# What Makes a Better Minibinder for a Bola-like Protein?

Target, Bola-like protein from *Vanilla planifolia* (possibly one domain of it): MASRSTNLLSRANRIRQVLQSNLEAIALRLKICHISMLGMLLKGDHEETHFNVKIVSAKFDGQGLVRRHRMVYDLLADELKNGLHAISIVAKTPQESGLA

Starting binder, the first reference: MNVRALLERLIVRVRGRPVVGVALTLQDRDTGAAAFDVRPLDDVPRRDRRRVRRAMRRQARSPAMRRLRRSMRRPRPGSALAAELRAMVRALQ

Predicted starting complex, target first:
């Protein structure tokens, strides 16, 4: 994919890509969290601003709670500056998730 | 370890300038224990660091932000939305 076209990706796809590639996730599930169903439906236009993510990565092995979540939000700093309002995270090692 | 984290964008104004930061809330799902911290995402001049951190902690504890945290953690029981969110969580497991 050409670098110029990555600016056209949705926020969800940008988040998925940056987390997948930098954390080498063996499992990654990302969902948009709709805060107001009525407001979204009536407007017909919204930004992807609130997300839920579950990520399993061996890079979390040996990392304390604050450190593993800091690893995630450092990767999302640009999104947080440009419209990401909130994201709920479950970050597990392969052993914690049962995938190892 | 059954920990859920919520990252929330903060924007505070110091000396007329906006400063972007993040609030991190960690909750242990098994015990209900929680921890909370704030961090600026922008460089902050040394003279303003304490003021910025204080303003961010105030915003993170505001009623509006508490309502946001509640909406991200526990949808209303019995609603169709709550059922959909539970299904999304199951699909991640």

All structures and all effects on binding described here come from a structure prediction model, not from laboratory measurement.

## 1. E to D at position 8, L to I at position 85

What happens when the binder's first strand takes E to D at position 8 and its third helix takes L to I at position 85?

Prediction: the variant underperforms the reference in silico, so the starting design remains the reference. E8 only grazes the target's H85 and A86, and D8 does the same. Position 85 has no steady target contact with either residue. The contacts therefore leave the decline unexplained.

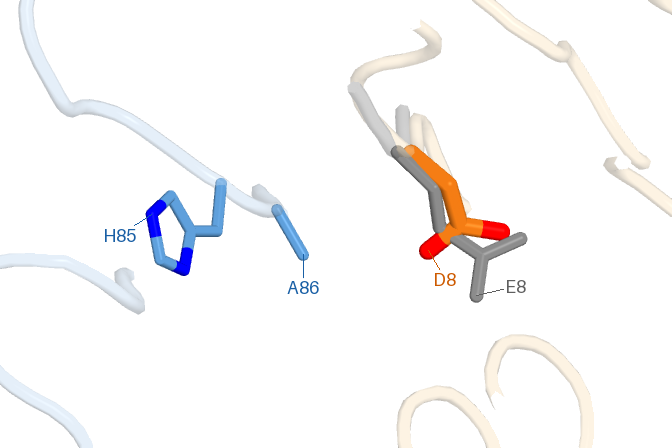
E to D at position 8, with the old side chain in gray, the new one in orange and the target's H85 and A86 in blue. The close-ups each come from a single predicted structure, whose polar contacts are dashed; the discussion ignores those that don't recur across predictions.

## 2. R to I at position 9, L to F at position 41

How does the binder fare with R to I at position 9, in strand 1, and L to F at position 41, in a loop?

Prediction: it underperforms by a wide margin in silico, and the reference stands. In the reference, R9 packs against the target's L80 and H85, hydrogen-bonds to H85, and also pairs with it backbone to backbone. L41 packs against L80. With both replacements the model finds no dependable placement, so there are no new contacts to compare. Losing arginine's charge and polarity beside H85 may contribute, but the pair cannot be separated here.

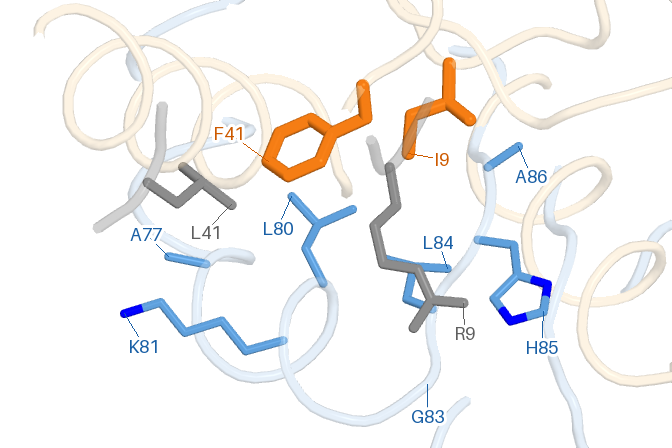
R to I at position 9 and L to F at position 41, laid onto the earlier design's pose, near the target's L80, K81, G83 and H85.

## 3. R to A at position 73

Does a binder loop need its arginine at position 73, or will R to A do as well?

Prediction: the variant performs about level with the reference in silico, and the replacement is not carried forward. Neither R73 nor A73 has a steady contact with the target. A large, charged side chain can apparently be trimmed here at little cost, presumably because it sits away from the interface.

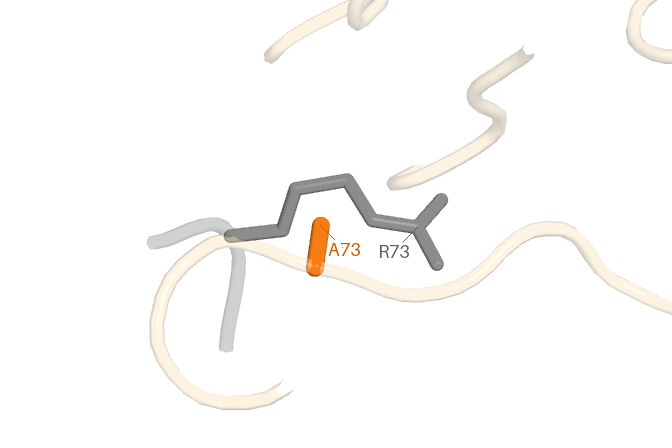
R to A at position 73, with the old binder laid onto the new pose and no target residue close enough to be drawn.

## 4. L to P at position 7, E to D at position 8

What do two neighboring replacements in strand 1 do: L to P at position 7 and E to D at position 8?

Prediction: in silico, this variant underperforms the reference severely, and the reference is unchanged. L7 packs against the target's Y73, I87 and I89 and pairs with I87 through the backbone; E8 makes only marginal contact with H85 and A86. The model has no reliable pose for the variant. Proline's smaller side chain offers less greasy surface than leucine's, a likely handicap at such a buried-looking site, though D8 may share the blame.

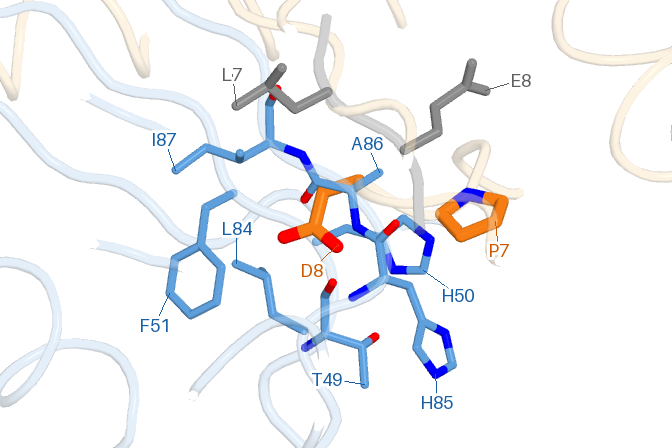
L to P at position 7 and E to D at position 8, laid onto the earlier design's pose, near the target's H85, A86 and I87.

## 5. A to L at position 5

Position 5 lies in strand 1, facing the target. What does A to L do there?

Prediction: the variant outperforms the reference in silico and becomes the new reference, now carrying L5. A5 packs against the target's H69 and pairs with I89 through the backbone. L5 keeps both contacts and adds side-chain packing against I89. Since this is a single replacement, the gain belongs to it, and leucine's larger nonpolar surface is the probable reason. Contacts elsewhere shift too: the binder's R29 reaches V90, while R39 stops packing against Y73.

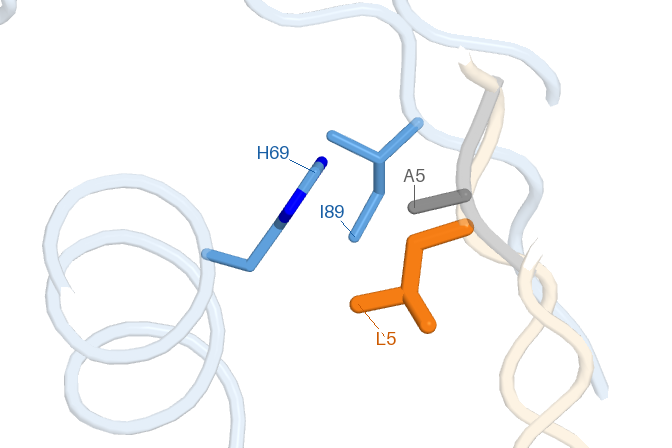
A to L at position 5, beside the target's H69 and I89.

## 6. L to P at position 5, E to L at position 8

Can strand 1 accept L to P at position 5 together with E to L at position 8?

Prediction: no; the variant falls far short of the reference in silico, and L5 and E8 stay. P5 still packs against the target's H69 and keeps the backbone pairing with I89, but loses the side-chain packing there. L8 gains packing against A86. The whole pose shifts, and the binder's R4 and R29 both lose V90. Proline's smaller side chain plausibly explains the lost I89 packing, but not necessarily the entire drop.

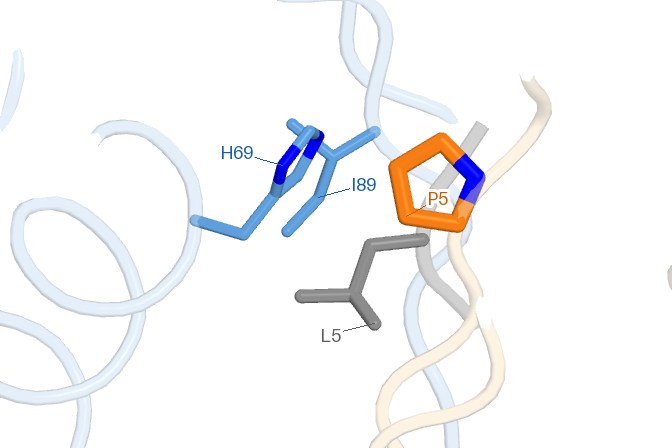
L to P at position 5, beside the target's H69 and I89.

## 7. E to I at position 8, A to L at position 23

What follows from E to I at position 8, in strand 1, and A to L at position 23, in strand 2?

Prediction: the variant outperforms the reference in silico, and both replacements are carried forward. Yet I8 merely skims the target's H85 and A86, as E8 does, and position 23 has no steady target contact before or after. Elsewhere, R39 regains packing against Y73 while L92 loses it. The direct contacts don't account for the improvement, and neither replacement can be credited alone.

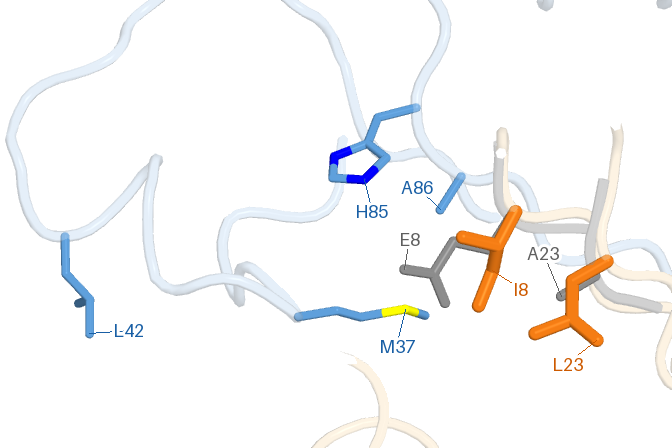
E to I at position 8 and A to L at position 23, with the target's M37, L42, H85 and A86.

## 8. L to M at position 7, L to W at position 41

Are other large side chains as good as leucine? This variant takes L to M at position 7, in strand 1, and L to W at position 41, in a loop.

Prediction: it underperforms the reference in silico, so both leucines remain. M7 keeps the target's Y73, L80 and I87, along with the backbone pairing to I87, but loses I89. W41 still packs against L80 and K81 and hydrogen-bonds to Y73, but the backbone hydrogen bond from position 41 to K81 disappears. A new polar contact evidently does not offset the combined losses, which also include L5's packing against I89.

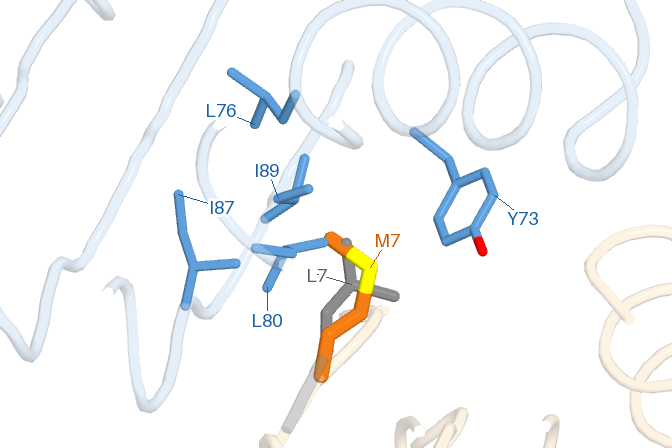
L to M at position 7, near the target's Y73, L80, I87 and I89.

## 9. L to V at position 5, L to A at position 7

How much side chain does strand 1 need? Here L to V at position 5 meets L to A at position 7.

Prediction: the variant underperforms by a large margin in silico, and the reference holds. V5 keeps the target's H69 and the backbone pairing with I89, but not the packing against I89. A7 retains only its backbone pairing with I87, giving up side-chain packing against Y73, L80, I87 and I89. The pose shifts as well. Loss of nonpolar bulk is the likely reason, with the two shares unresolved.

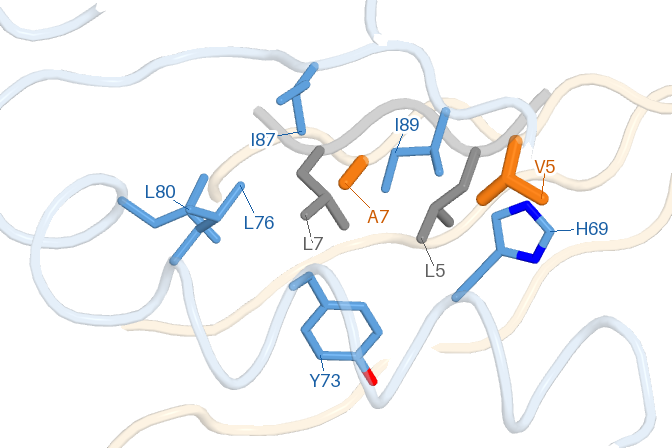
L to V at position 5 and L to A at position 7, near the target's H69, Y73, L80, I87 and I89.

## 10. L to T at position 5, R to Y at position 67

What if L to T at position 5, in strand 1, comes with R to Y at position 67, in helix 2?

Prediction: far weaker computed performance than the reference, which stays in place. T5 keeps packing against the target's H69 and the backbone pairing with I89, but its side chain no longer packs against I89. Y67 gains only a glancing contact with M37, where R67 has none. Threonine is smaller and more polar than leucine, which probably suits this nonpolar contact poorly; Y67's effect is not isolated.

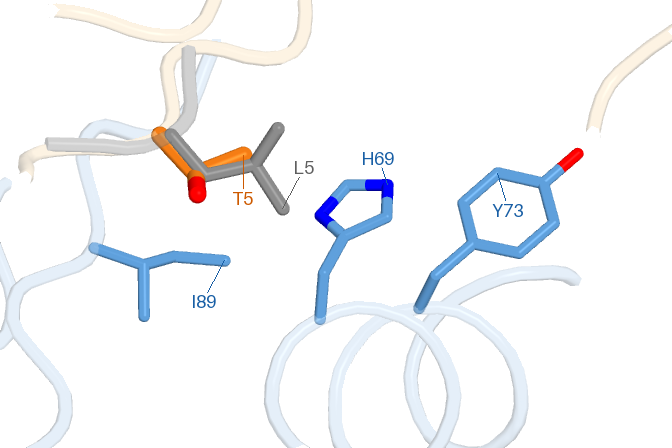
L to T at position 5, near the target's H69, Y73 and I89.

## 11. L to Y at position 5, R to N at position 9

Would an aromatic residue serve at position 5? Strand 1 takes L to Y there and R to N at position 9.

Prediction: the variant underperforms drastically in silico, leaving the reference as it is. The contacts at stake are L5's packing against the target's H69 and I89, and R9's packing against L80, G83 and H85, plus backbone pairing at both positions. The model cannot place this variant with confidence. Tyrosine may be too bulky or too polar for the site, while asparagine is shorter than arginine and uncharged; either could matter.

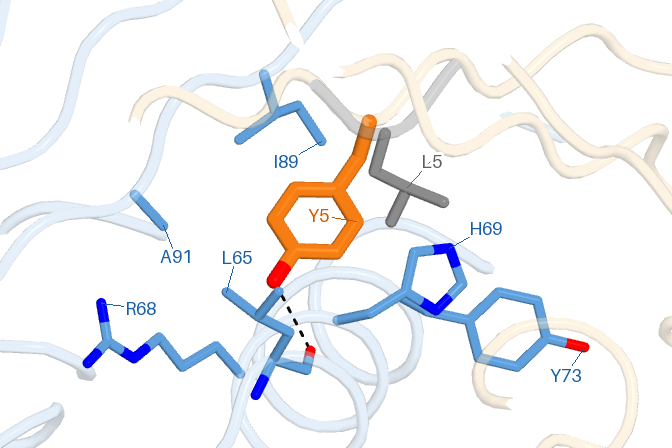
L to Y at position 5, near the target's L65, H69, Y73 and I89.

## 12. V to I at position 3, L to N at position 92

What is the joint effect of V to I at position 3, in strand 1, and L to N at position 92, in helix 3?

Prediction: the variant underperforms in silico, and neither replacement is kept. I3 holds the target's L65 and adds H69. N92, however, gives up L92's packing against V66, H69 and R70 for marginal contact with R70 and Y73. Swapping a nonpolar side chain for a polar one is a plausible cause, and it may mask any benefit from I3.

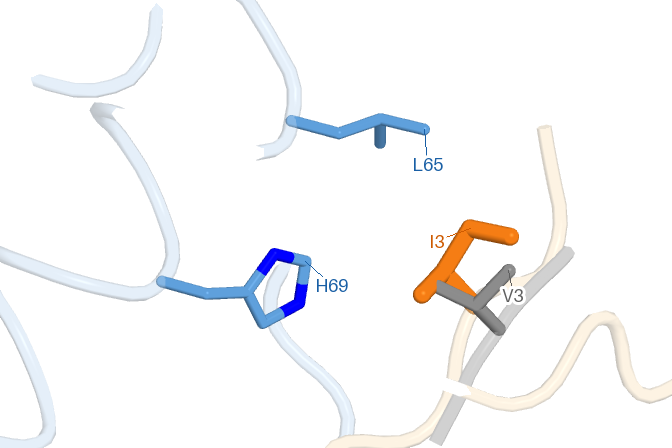
V to I at position 3, beside the target's L65 and H69.

## 13. L to Y at position 6, V to I at position 20

Now L to Y goes in at position 6, in strand 1, and V to I at position 20, in strand 2. Does the pair help?

Prediction: yes, this variant outperforms the reference in silico and takes its place, carrying Y6 and I20. L6 packs against the target's S88; Y6 does too and also reaches M37. I20 still skims K81 but loses V20's slight contact with L80. Tyrosine's larger aromatic surface may explain the added contact, though the improvement belongs to the pair.

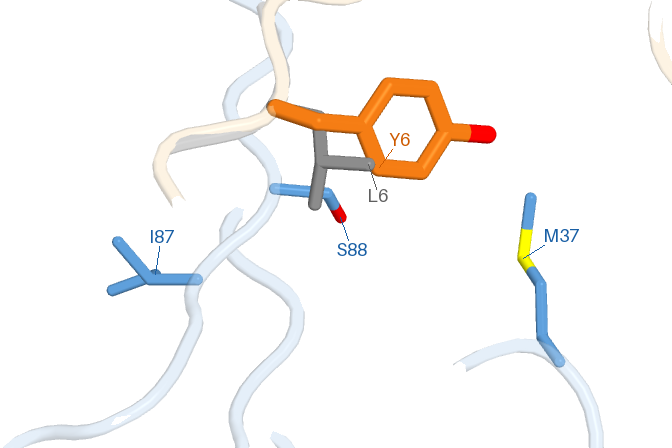
L to Y at position 6, near the target's M37, I87 and S88.

## 14. R to E at position 29, L to K at position 41

R29 sits near positively charged target residues. Does reversing its charge, R to E, help when another loop takes L to K at position 41?

Prediction: the variant underperforms the reference in silico, so R29 and L41 remain. E29 removes the like-charge proximity to the target's K54 and K92, but reduces packing against V90 to a faint touch. K41 loses firm packing against L80 and K81, as well as the backbone hydrogen bond to K81. Placing a positive charge near K81 probably does not help, but the two effects are entangled.

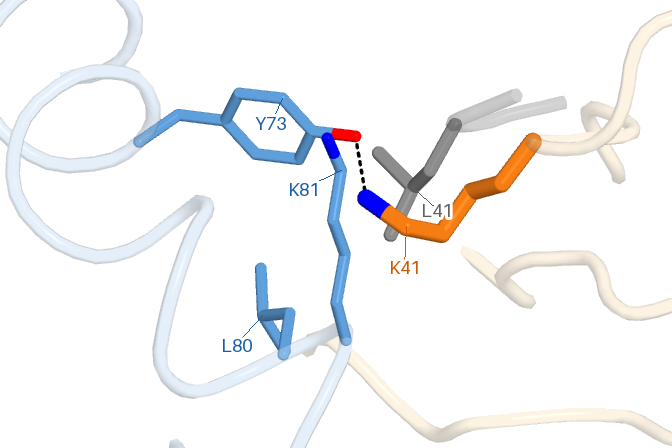
L to K at position 41, near the target's Y73, L80 and K81.

## 15. R to I at position 9

What does R to I at position 9, in strand 1, do on its own?

Prediction: it underperforms in silico, and R9 stays in the reference. I9 keeps packing against the target's L80 and H85 and preserves the backbone pairing with H85. It loses contact with G83 and the additional hydrogen bond to H85. With no second replacement involved, the decline can be assigned to this one. Isoleucine's lack of a polar, charged end is the likely reason.

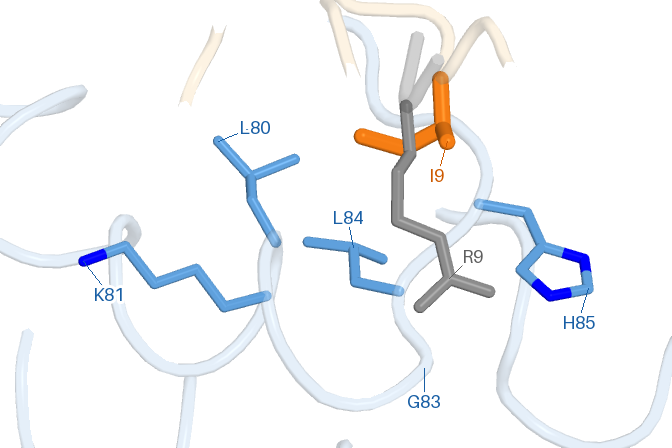
R to I at position 9, near the target's L80, G83 and H85.

## 16. R to L at position 4, R to E at position 39

Two binder arginines lie near positive target residues. What if R to L at position 4, in strand 1, joins R to E at position 39, in strand 3?

Prediction: the variant underperforms the reference heavily in silico, and both arginines stay. L4 leaves the neighborhood of the target's K54 and packs against S88 and I89, but loses V90. E39 has no steady contact, so R39's hydrogen bond to Y73 is gone along with its proximity to R70. Easing like-charge repulsion evidently does not compensate for the combined changes.

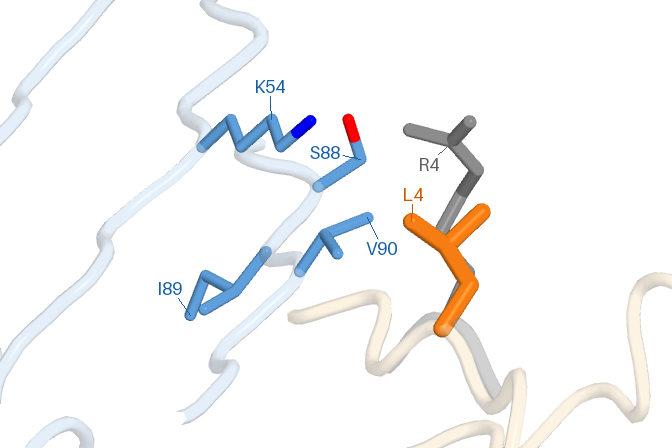
R to L at position 4, near the target's K54, S88, I89 and V90.

## 17. L to V at position 5, L to Y at position 7

Can L to Y at position 7 work alongside L to V at position 5, both in strand 1?

Prediction: the variant underperforms in silico, and the reference is retained. V5 again loses packing against the target's I89. Y7 keeps Y73, L80, I87 and I89, and its side chain adds a hydrogen bond to the backbone of H69. Elsewhere, V22 and L24 lose Y73, as does R39's hydrogen bond. The smaller side chain at position 5 may weigh against the variant, but Y7 cannot be cleared.

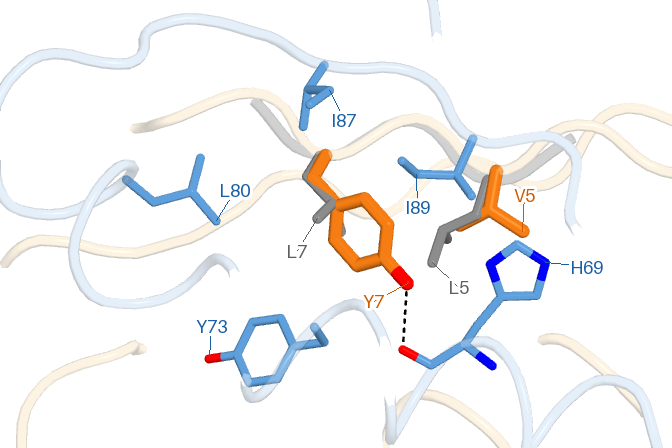
L to V at position 5 and L to Y at position 7, near the target's H69, Y73, L80, I87 and I89.

## The overall best design

The best design is the reference set at trial 13, with L5, Y6, I8, I20 and L23. It is predicted to outperform the starting design by a wide margin.

Final binder: MNVRLYLIRLIVRVRGRPVIGVLLTLQDRDTGAAAFDVRPLDDVPRRDRRRVRRAMRRQARSPAMRRLRRSMRRPRPGSALAAELRAMVRALQ

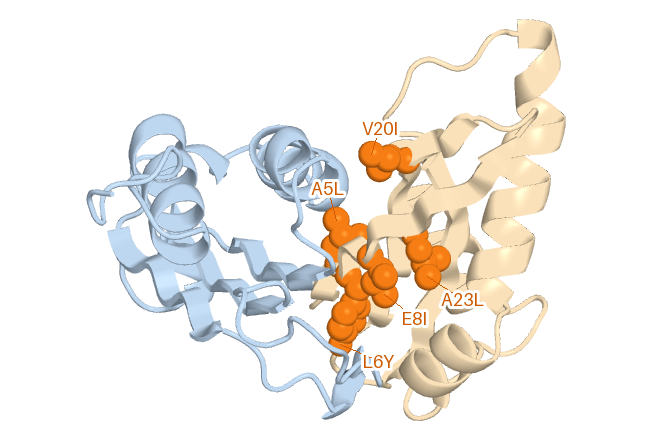
The whole final complex, with the target in pale blue, the binder in pale orange and the side chains that differ from the start as orange spheres.

## What this target wants from a binder

The predictions favor a first strand that pairs with the target's H85, I87 and I89 through binder positions 9, 7 and 5. Position 5 wants leucine: it beats alanine in a direct comparison, while variants with proline, valine, threonine or tyrosine all fall short, always alongside another replacement. Position 7 also favors leucine, against Y73, L80, I87 and I89; variants with proline, methionine, alanine or tyrosine do worse, again in pairs.

Position 9 favors arginine beside H85, since isoleucine alone costs performance. Tyrosine at position 6 is promising next to M37 and S88, but arrives with I20. Likewise, I8 and L23 help as a pair for reasons the contacts don't show.

Around this strand, the predictions favor leucine at position 41 near L80 and K81, and a nonpolar residue at position 92 near V66. They also favor keeping R4, R29 and R39 despite nearby positive charges, though each was tested only in a pair. Things to avoid are shrinking the leucines at positions 5 and 7, and trading packing for charge reversal alone. Position 73, by contrast, appears free to change.